# Side-chain replacements at the interface of a minibinder with ribonuclease VapC

## The starting interface

The starting design is a helical minibinder of 94 residues, modelled with its first four helices against the bacterial ribonuclease VapC. All structures and binding effects described here are computed, and none has been measured.

Target sequence: MAAPPMTVLLDSDVLIDILRRHPAAEAWLKRDSEVEVAVHGVVAMEIISGSTNKDDLRRNQAFLSRFTIAWPTPTEFEQAYLLLGEYHLATGINIPDCLIAATALNRGWQLFTFNLKHYRHIAGLQVNVPYTR

Starting binder sequence: NETELQRLQKEAAEIFLKMQQEKFEEALKFKNAKKRLERIGLTVESVRNQMEGSGKELIEAAQKGKGVDVILAAVPPEVRKKVEEARAKEKAKQ

A model of the two together, with the target as the first chain:
Amino acid sequence: MAAPPMTVLLDSDVLIDILRRHPAAEAWLKRDSEVEVAVHGVVAMEIISGSTNKDDLRRNQAFLSRFTIAWPTPTEFEQAYLLLGEYHLATGINIPDCLIAATALNRGWQLFTFNLKHYRHIAGLQVNVPYTR
Amino acid sequence: NETELQRLQKEAAEIFLKMQQEKFEEALKFKNAKKRLERIGLTVESVRNQMEGSGKELIEAAQKGKGVDVILAAVPPEVRKKVEEARAKEKAKQ
Repeated sequence: MAAPPMTVLLDSDVLIDILRRHPAAEAWLKRDSEVEVAVHGVVAMEIISGSTNKDDLRRNQAFLSRFTIAWPTPTEFEQAYLLLGEYHLATGINIPDCLIAATALNRGWQLFTFNLKHYRHIAGLQVNVPYTR
Repeated sequence: NETELQRLQKEAAEIFLKMQQEKFEEALKFKNAKKRLERIGLTVESVRNQMEGSGKELIEAAQKGKGVDVILAAVPPEVRKKVEEARAKEKAKQ
């Protein structure tokens, strides 16, 4: 019986590094082929919204198909709302980061990002930097 | 039964989990920490249980060499170096 896969959640900055074939990002991802890499639905939408024509859209969709897209549950959406109320004035955190944080908190996933400013103050959130840029 | 590499990978995951748990426990020492969790729909116990469950999954996977690379940047350098050296020894045996 195989162990369950480890799931990690990528912020948009890490995902964009992978999209652009940043060497450190590719090396980091390639080393652990058995890790399930999740992308939050809001990050997937950000990638799609950056498309400049139909061919670019198809390329972005094909790229995203490599990952599990984690769509927030109604509970996670409500948690994001509560996170926004709790931390927005103190840290400047906004809606996309609150959605990402809520999913990571609710599922116990490690969040990988270079943008620690908004996340490091949320107790219980497991946030880490993935590699040196 | 365990190889040296398997043992070191498991140890790295155990250290990583312990570091995450200690960070959470330190955060709880701040005034209002429990109230802030409750305002976002969580409890101290629910967070502890979640960390322990995900930590067990990490440790089981790490023993088999899975998920280790994603945590290596976060563990102490001496732990990381031991894992990297053990990997090099295994590769050189080919």

Binder helix 1 lays F16 on the target's Q110 and N128, and F24 on its A123 and G124. From helix 2, R36 and R39 form salt bridges with target E86, while I40 rests on target L82, L83 and E86. Helix 3 runs from the target's N106 and G108, contacted by binder Q50, to its M6, contacted by binder L58. In helix 4, D69 lies against target R31, and V70 meets target M6, W28 and F112.

Each design below carries one or more binder replacements and is compared with the template, the best design up to that point. The starting design is the first template.

## Helices 2 and 4 against the target's charged residues

The first design combines K23L, V68N and D69E, and its predicted affinity is lower. In the template, K23 grazes target V127, V68 has no steady partner, and D69 touches target R31. Glutamate keeps the negative charge that should suit an arginine neighbour, but retaining that charge is evidently not enough in this combination. The variant cannot be placed reliably on the target, so its new contacts are unknown, and none of the replacements is kept.

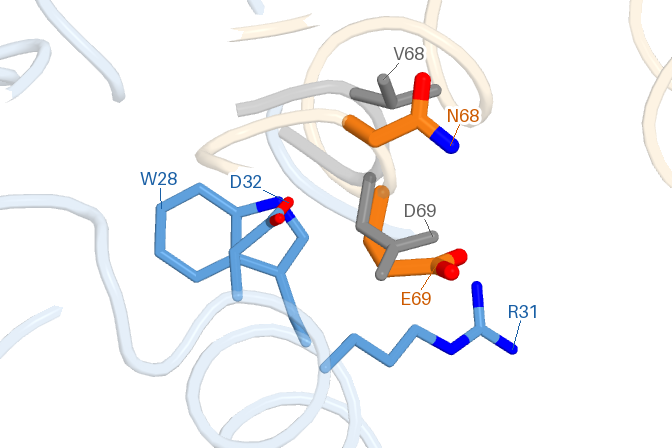
D69E and V68N, overlaid on the template's pose near target W28, R31 and D32, with old side chains in gray, new ones in orange and target residues in blue. In every panel, a dashed line is a polar contact in that particular model; only those that persist from model to model count as bonds in the text.

Predicted affinity is also lower with R39N, I40M and D69Y. Asparagine cannot reproduce the salt bridge from R39 to target E86, methionine puts a longer, more flexible chain where I40 meets target L82 and L83, and tyrosine brings an uncharged ring next to target R31. Any of these could contribute, and the modelled complex is too uncertain to separate them.

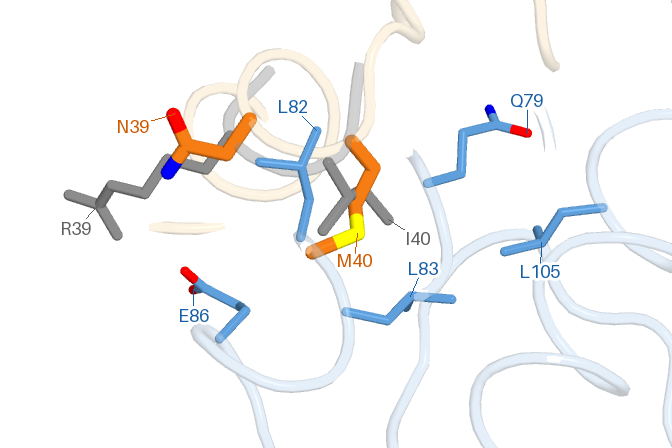
I40M and R39N, overlaid on the template's pose beside target L82, L83 and E86.

R36E together with I71V gives a much lower predicted affinity. Binder R36 forms a salt bridge with target E86, hydrogen-bonds to its backbone and lies against target Y87, whereas I71 only brushes target M6. No dependable binding mode emerges. The charge reversal is the likelier cause, since it sets one carboxylate against another, although it is not tested alone.

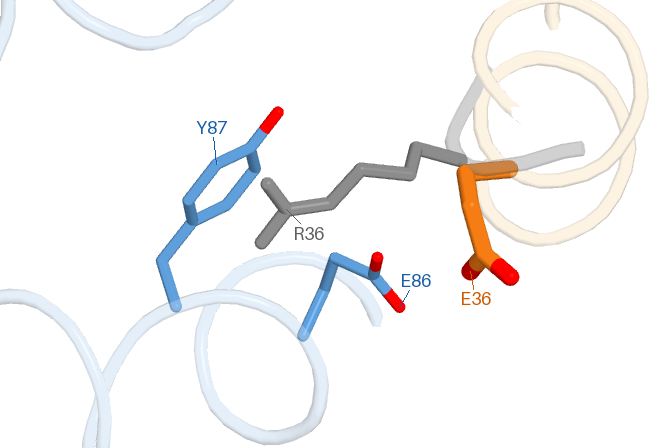
R36E, overlaid on the template's pose next to target E86 and Y87.

## Helices 1 to 3 and the surface from M6 to E86

With K23R and L58K, predicted affinity is far lower. The first replacement preserves the charge at a position that hardly reaches the target. The second puts a charged group where leucine covers the nonpolar side chain of target M6. Losing that hydrophobic match is a plausible explanation, though the variant's position on the target remains unresolved.

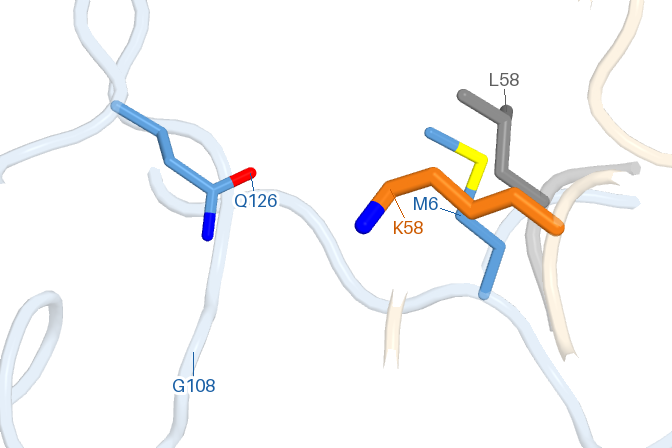
L58K with target M6, G108 and Q126.

The next design carries Q20L and R36F, and its predicted affinity is much lower. In the template, Q20 lightly touches the target's Q110, Q126 and N128, amides to which leucine can offer no side-chain hydrogen bond. Phenylalanine might in principle pack against target Y87, but it supplies neither of arginine's polar interactions with E86. The complex is again poorly defined. Both this result and the one containing R36E are consistent with a need for arginine at position 36.

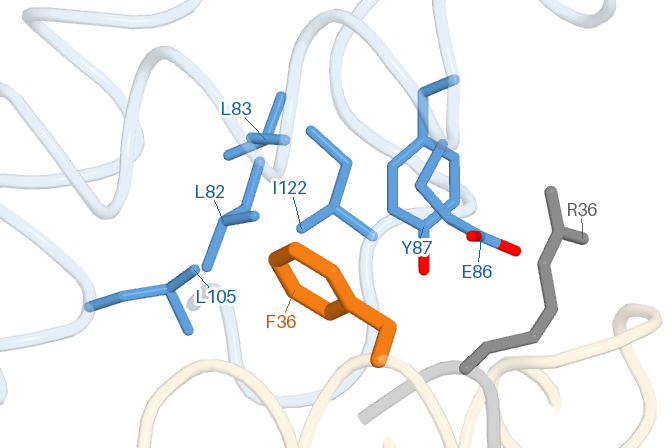
R36F among target L82, L83, E86 and Y87.

R39K, made alone, yields a lower predicted affinity. Lysine retains the positive charge, but its single ammonium group has a different reach and hydrogen-bonding geometry from the guanidinium that pairs with target E86. The model finds no convincing placement for the variant, suggesting that on this template charge alone does not substitute for arginine.

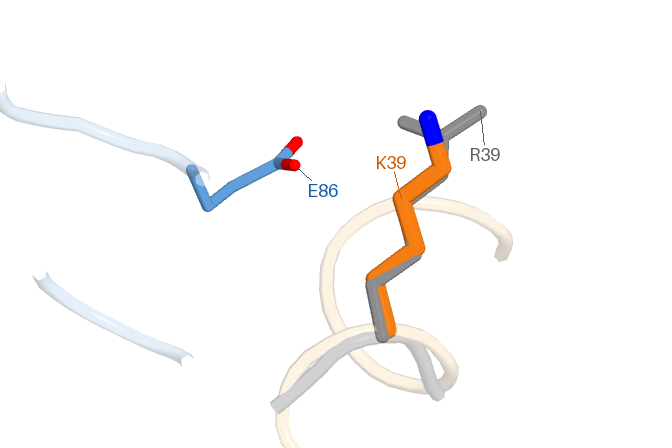
R39K next to target E86.

For L37P with Q50I, predicted affinity is lower. Binder L37 rests on target A123, and a proline here is likely to distort helix 2. Binder Q50 hydrogen-bonds to the backbone of target N106 and packs against G108, and isoleucine has no polar group for that bond. With no trustworthy model of the complex, either explanation remains open, and the starting design is still the template.

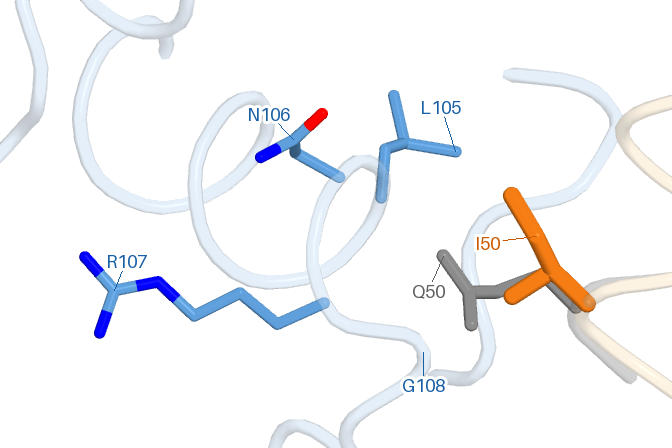
Q50I, overlaid on the template's pose beside target N106, R107 and G108.

## Helix 4 around target W28, and the contacts of helices 1 and 2

Q20N and D69N together give a higher predicted affinity. Where Q20 only skimmed the surface, the shorter N20 hydrogen-bonds to target Q110 and Q126, as suits an amide that can both donate and accept. At position 69, the contact moves from target R31 to S33 as the side chain loses its charge. The new hydrogen bonds offer a reasonable explanation, but neither replacement is isolated. Both enter the template.

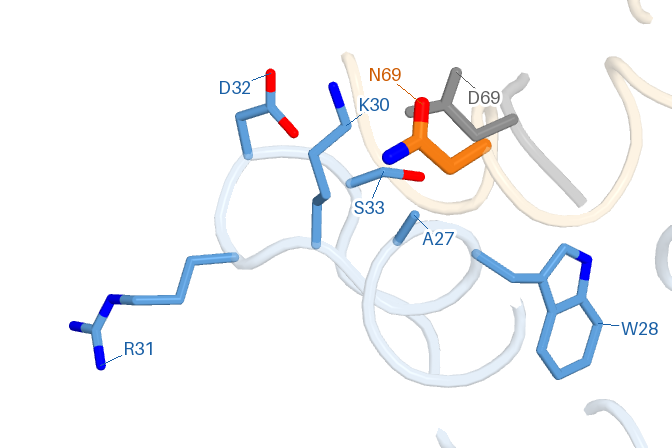
D69N beside target W28, R31, D32 and S33.

The following design adds V70M and E85A, and predicted affinity is higher again. In the current template, V70 packs against target W28 and V35 and makes a backbone hydrogen bond to W28. Methionine preserves these interactions and also reaches target V8, so a longer nonpolar chain appears to fill this hydrophobic patch better. Position 85, in helix 5, has no stable target contact before or after, though an indirect effect cannot be excluded. Both replacements are carried forward.

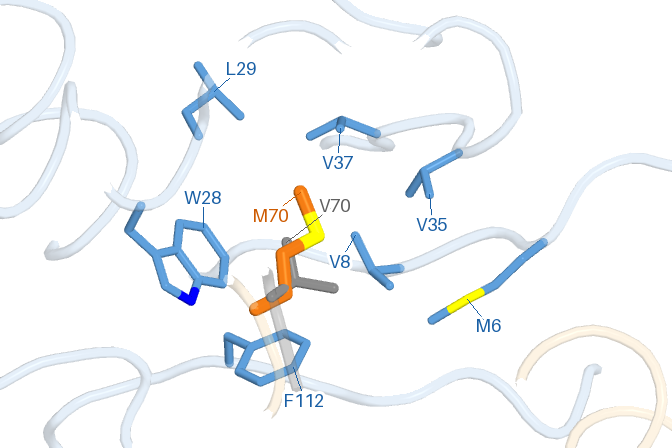
V70M among target V8, W28, V35 and F112.

Combining F16I, L37K and N69L leads to a far lower predicted affinity. Isoleucine removes the flat ring that covers target Q110 and N128. L37 now only grazes target A123, and N69 only grazes target A27 and W28, so their replacements add a charge and remove an amide at the margins. The variant has no reliable bound arrangement from which to apportion the loss.

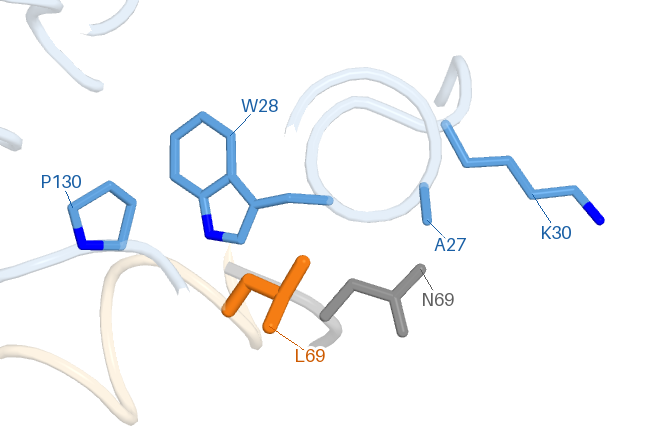
N69L, overlaid on the template's pose near target A27, W28 and K30.

Predicted affinity is much lower for R39E with I40V. Glutamate turns the salt bridge with target E86 into a likely repulsion, while valine shortens the side chain resting on target L82 and L83. The complex cannot be modelled with confidence, but the charge reversal is the more obvious liability.

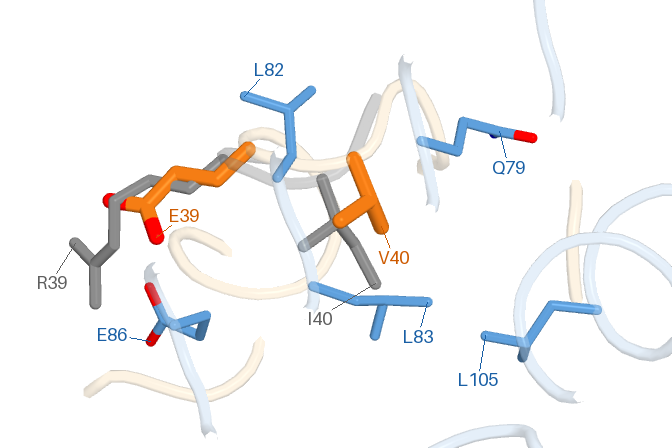
I40V and R39E, overlaid on the template's pose beside target L82, L83 and E86.

V68P on its own gives a much lower predicted affinity. The template's contacts do not explain this, because V68 has no steady target partner, and the variant's placement is uncertain. Proline lacks a backbone NH and restricts the chain, so it may disturb the start of helix 4 and with it the neighbouring N69 and M70.

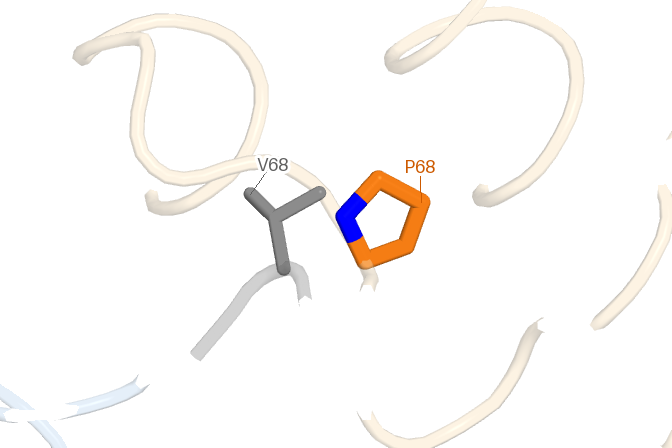
V68P, with no target residue near enough to be drawn.

## The target's N-terminal loop and the flanks of the site

With E57K and A61F, predicted affinity is essentially unchanged. Both original residues make only glancing contact near the target's N-terminus. K57 now packs against target M6, and F61 against target P5, M6 and E34. Meanwhile, binder N20 loses its hydrogen bonds to target Q110 and Q126, which may offset the added packing. The template stays as it is.

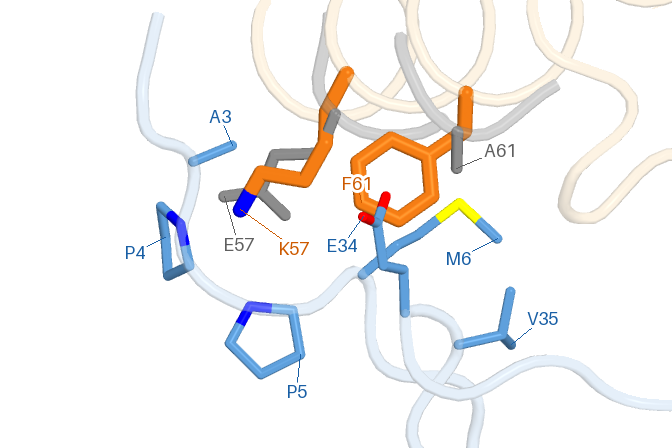
E57K and A61F beside target P4, P5, M6 and E34.

A73D, a single replacement, produces a higher predicted affinity. Alanine hardly reaches target V129 and P130, whereas aspartate forms a salt bridge with target R31. Binder N69 also gains a hydrogen bond to the backbone of R31 and packs against target D32. Across the interface, binder F16 loses contact with target N128, and N20 loses its hydrogen bond to target Q110. Better anchoring of helix 4 seems to outweigh these losses, and D73 joins the template.

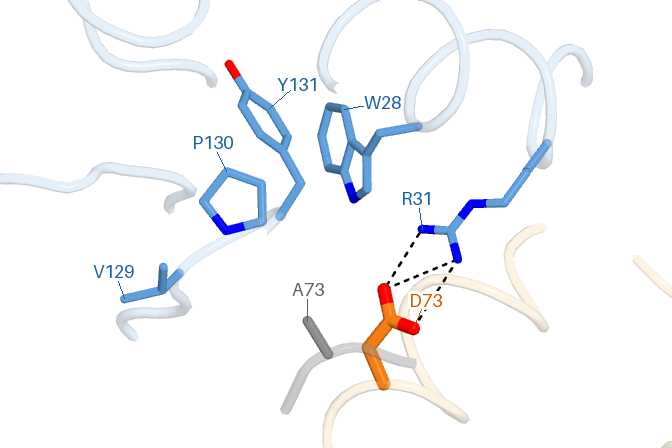
A73D with target W28, R31, V129 and P130.

The design with R39K, I40A and A74N has a higher predicted affinity. K39 still lies against target E86 but forms no salt bridge, and of isoleucine's partners A40 keeps only target L83. N74 meets target N128, where alanine had no steady contact. Nearby, binder G41 gains a backbone hydrogen bond to target Q79, L42 packs on Q79, and V47 reaches target L105.

The smaller residue at position 40 may let this segment settle closer to the target. Since R39K alone lowered predicted affinity on the starting template, its effect may depend on context, or the other replacements may compensate for it. All three are kept, with no one of them shown to be responsible.

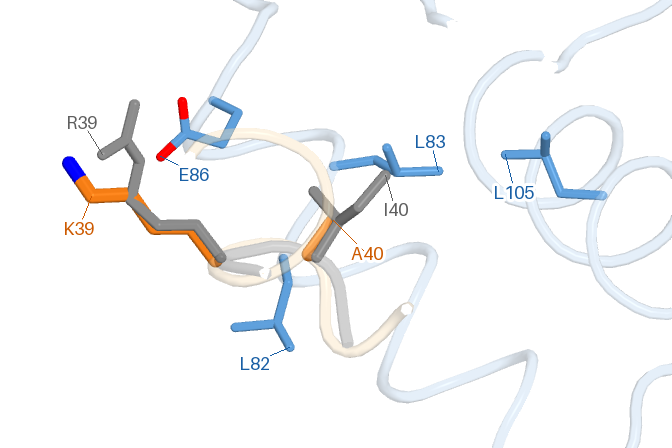
I40A and R39K beside target L82, L83, E86 and L105.

E57N with E60R leaves predicted affinity about the same. N57 packs against target P4 just as glutamate did, and position 60 exchanges target P4 for A3. Binder M70 gains contact with target V8 and loses it with V35. The contacted loop residues have uncharged side chains, which may explain the indifference to charge, and neither replacement is adopted.

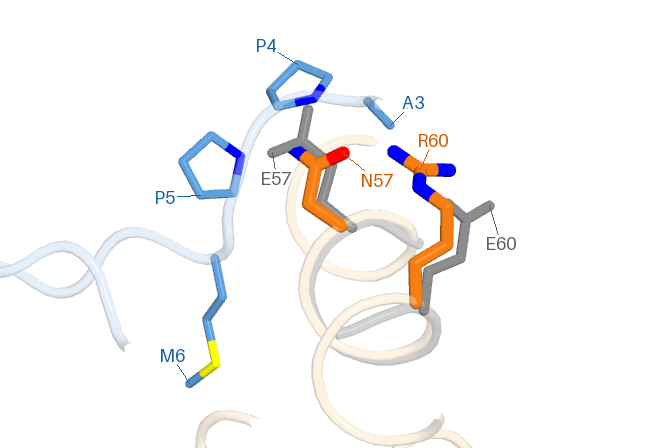
E57N and E60R beside target A3, P4, P5 and M6.

## The complete interface

The best design overall carries Q20N, R39K, I40A, D69N, V70M, A73D, A74N and E85A. Its predicted affinity is far higher than that of the starting design, and its interface is modelled with confidence.

Final binder sequence: NETELQRLQKEAAEIFLKMNQEKFEEALKFKNAKKRLEKAGLTVESVRNQMEGSGKELIEAAQKGKGVNMILDNVPPEVRKKVEAARAKEKAKQ

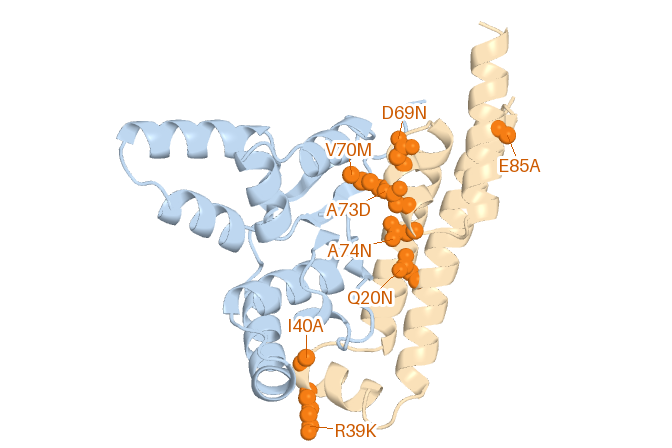
The whole final complex, with the target in pale blue, the binder in pale orange and the side chains that differ from the start as orange spheres.

The predictions favor a binder that pairs with charges on both sides of the site: arginine at position 36 for target E86, and aspartate at position 73 for target R31. Of the two, only the aspartate is supported by an isolated replacement. Nonpolar side chains suit the target's hydrophobic patches, with M70 against W28, V35 and F112, L58 against M6, and L42 and V47 against L105. On helix 1, F16 covers target Q110, and F24 covers target A123 and G124.

Small amides are favored at binder positions 20, 69 and 74, facing target Q126, the R31–D32 backbone and N128 respectively, although each arrives with other replacements. Alanine at position 40 accompanies a closer fit to target Q79, and lysine at position 39 is favored only as part of that combination.

The predictions argue against proline at binder position 68 and, less directly, against proline within helix 2, acidic residues facing target E86, a charge at position 58, and loss of the ring at position 16. The replacements tried at positions 57, 60 and 61, along the target's N-terminal loop, bring no net change in predicted affinity.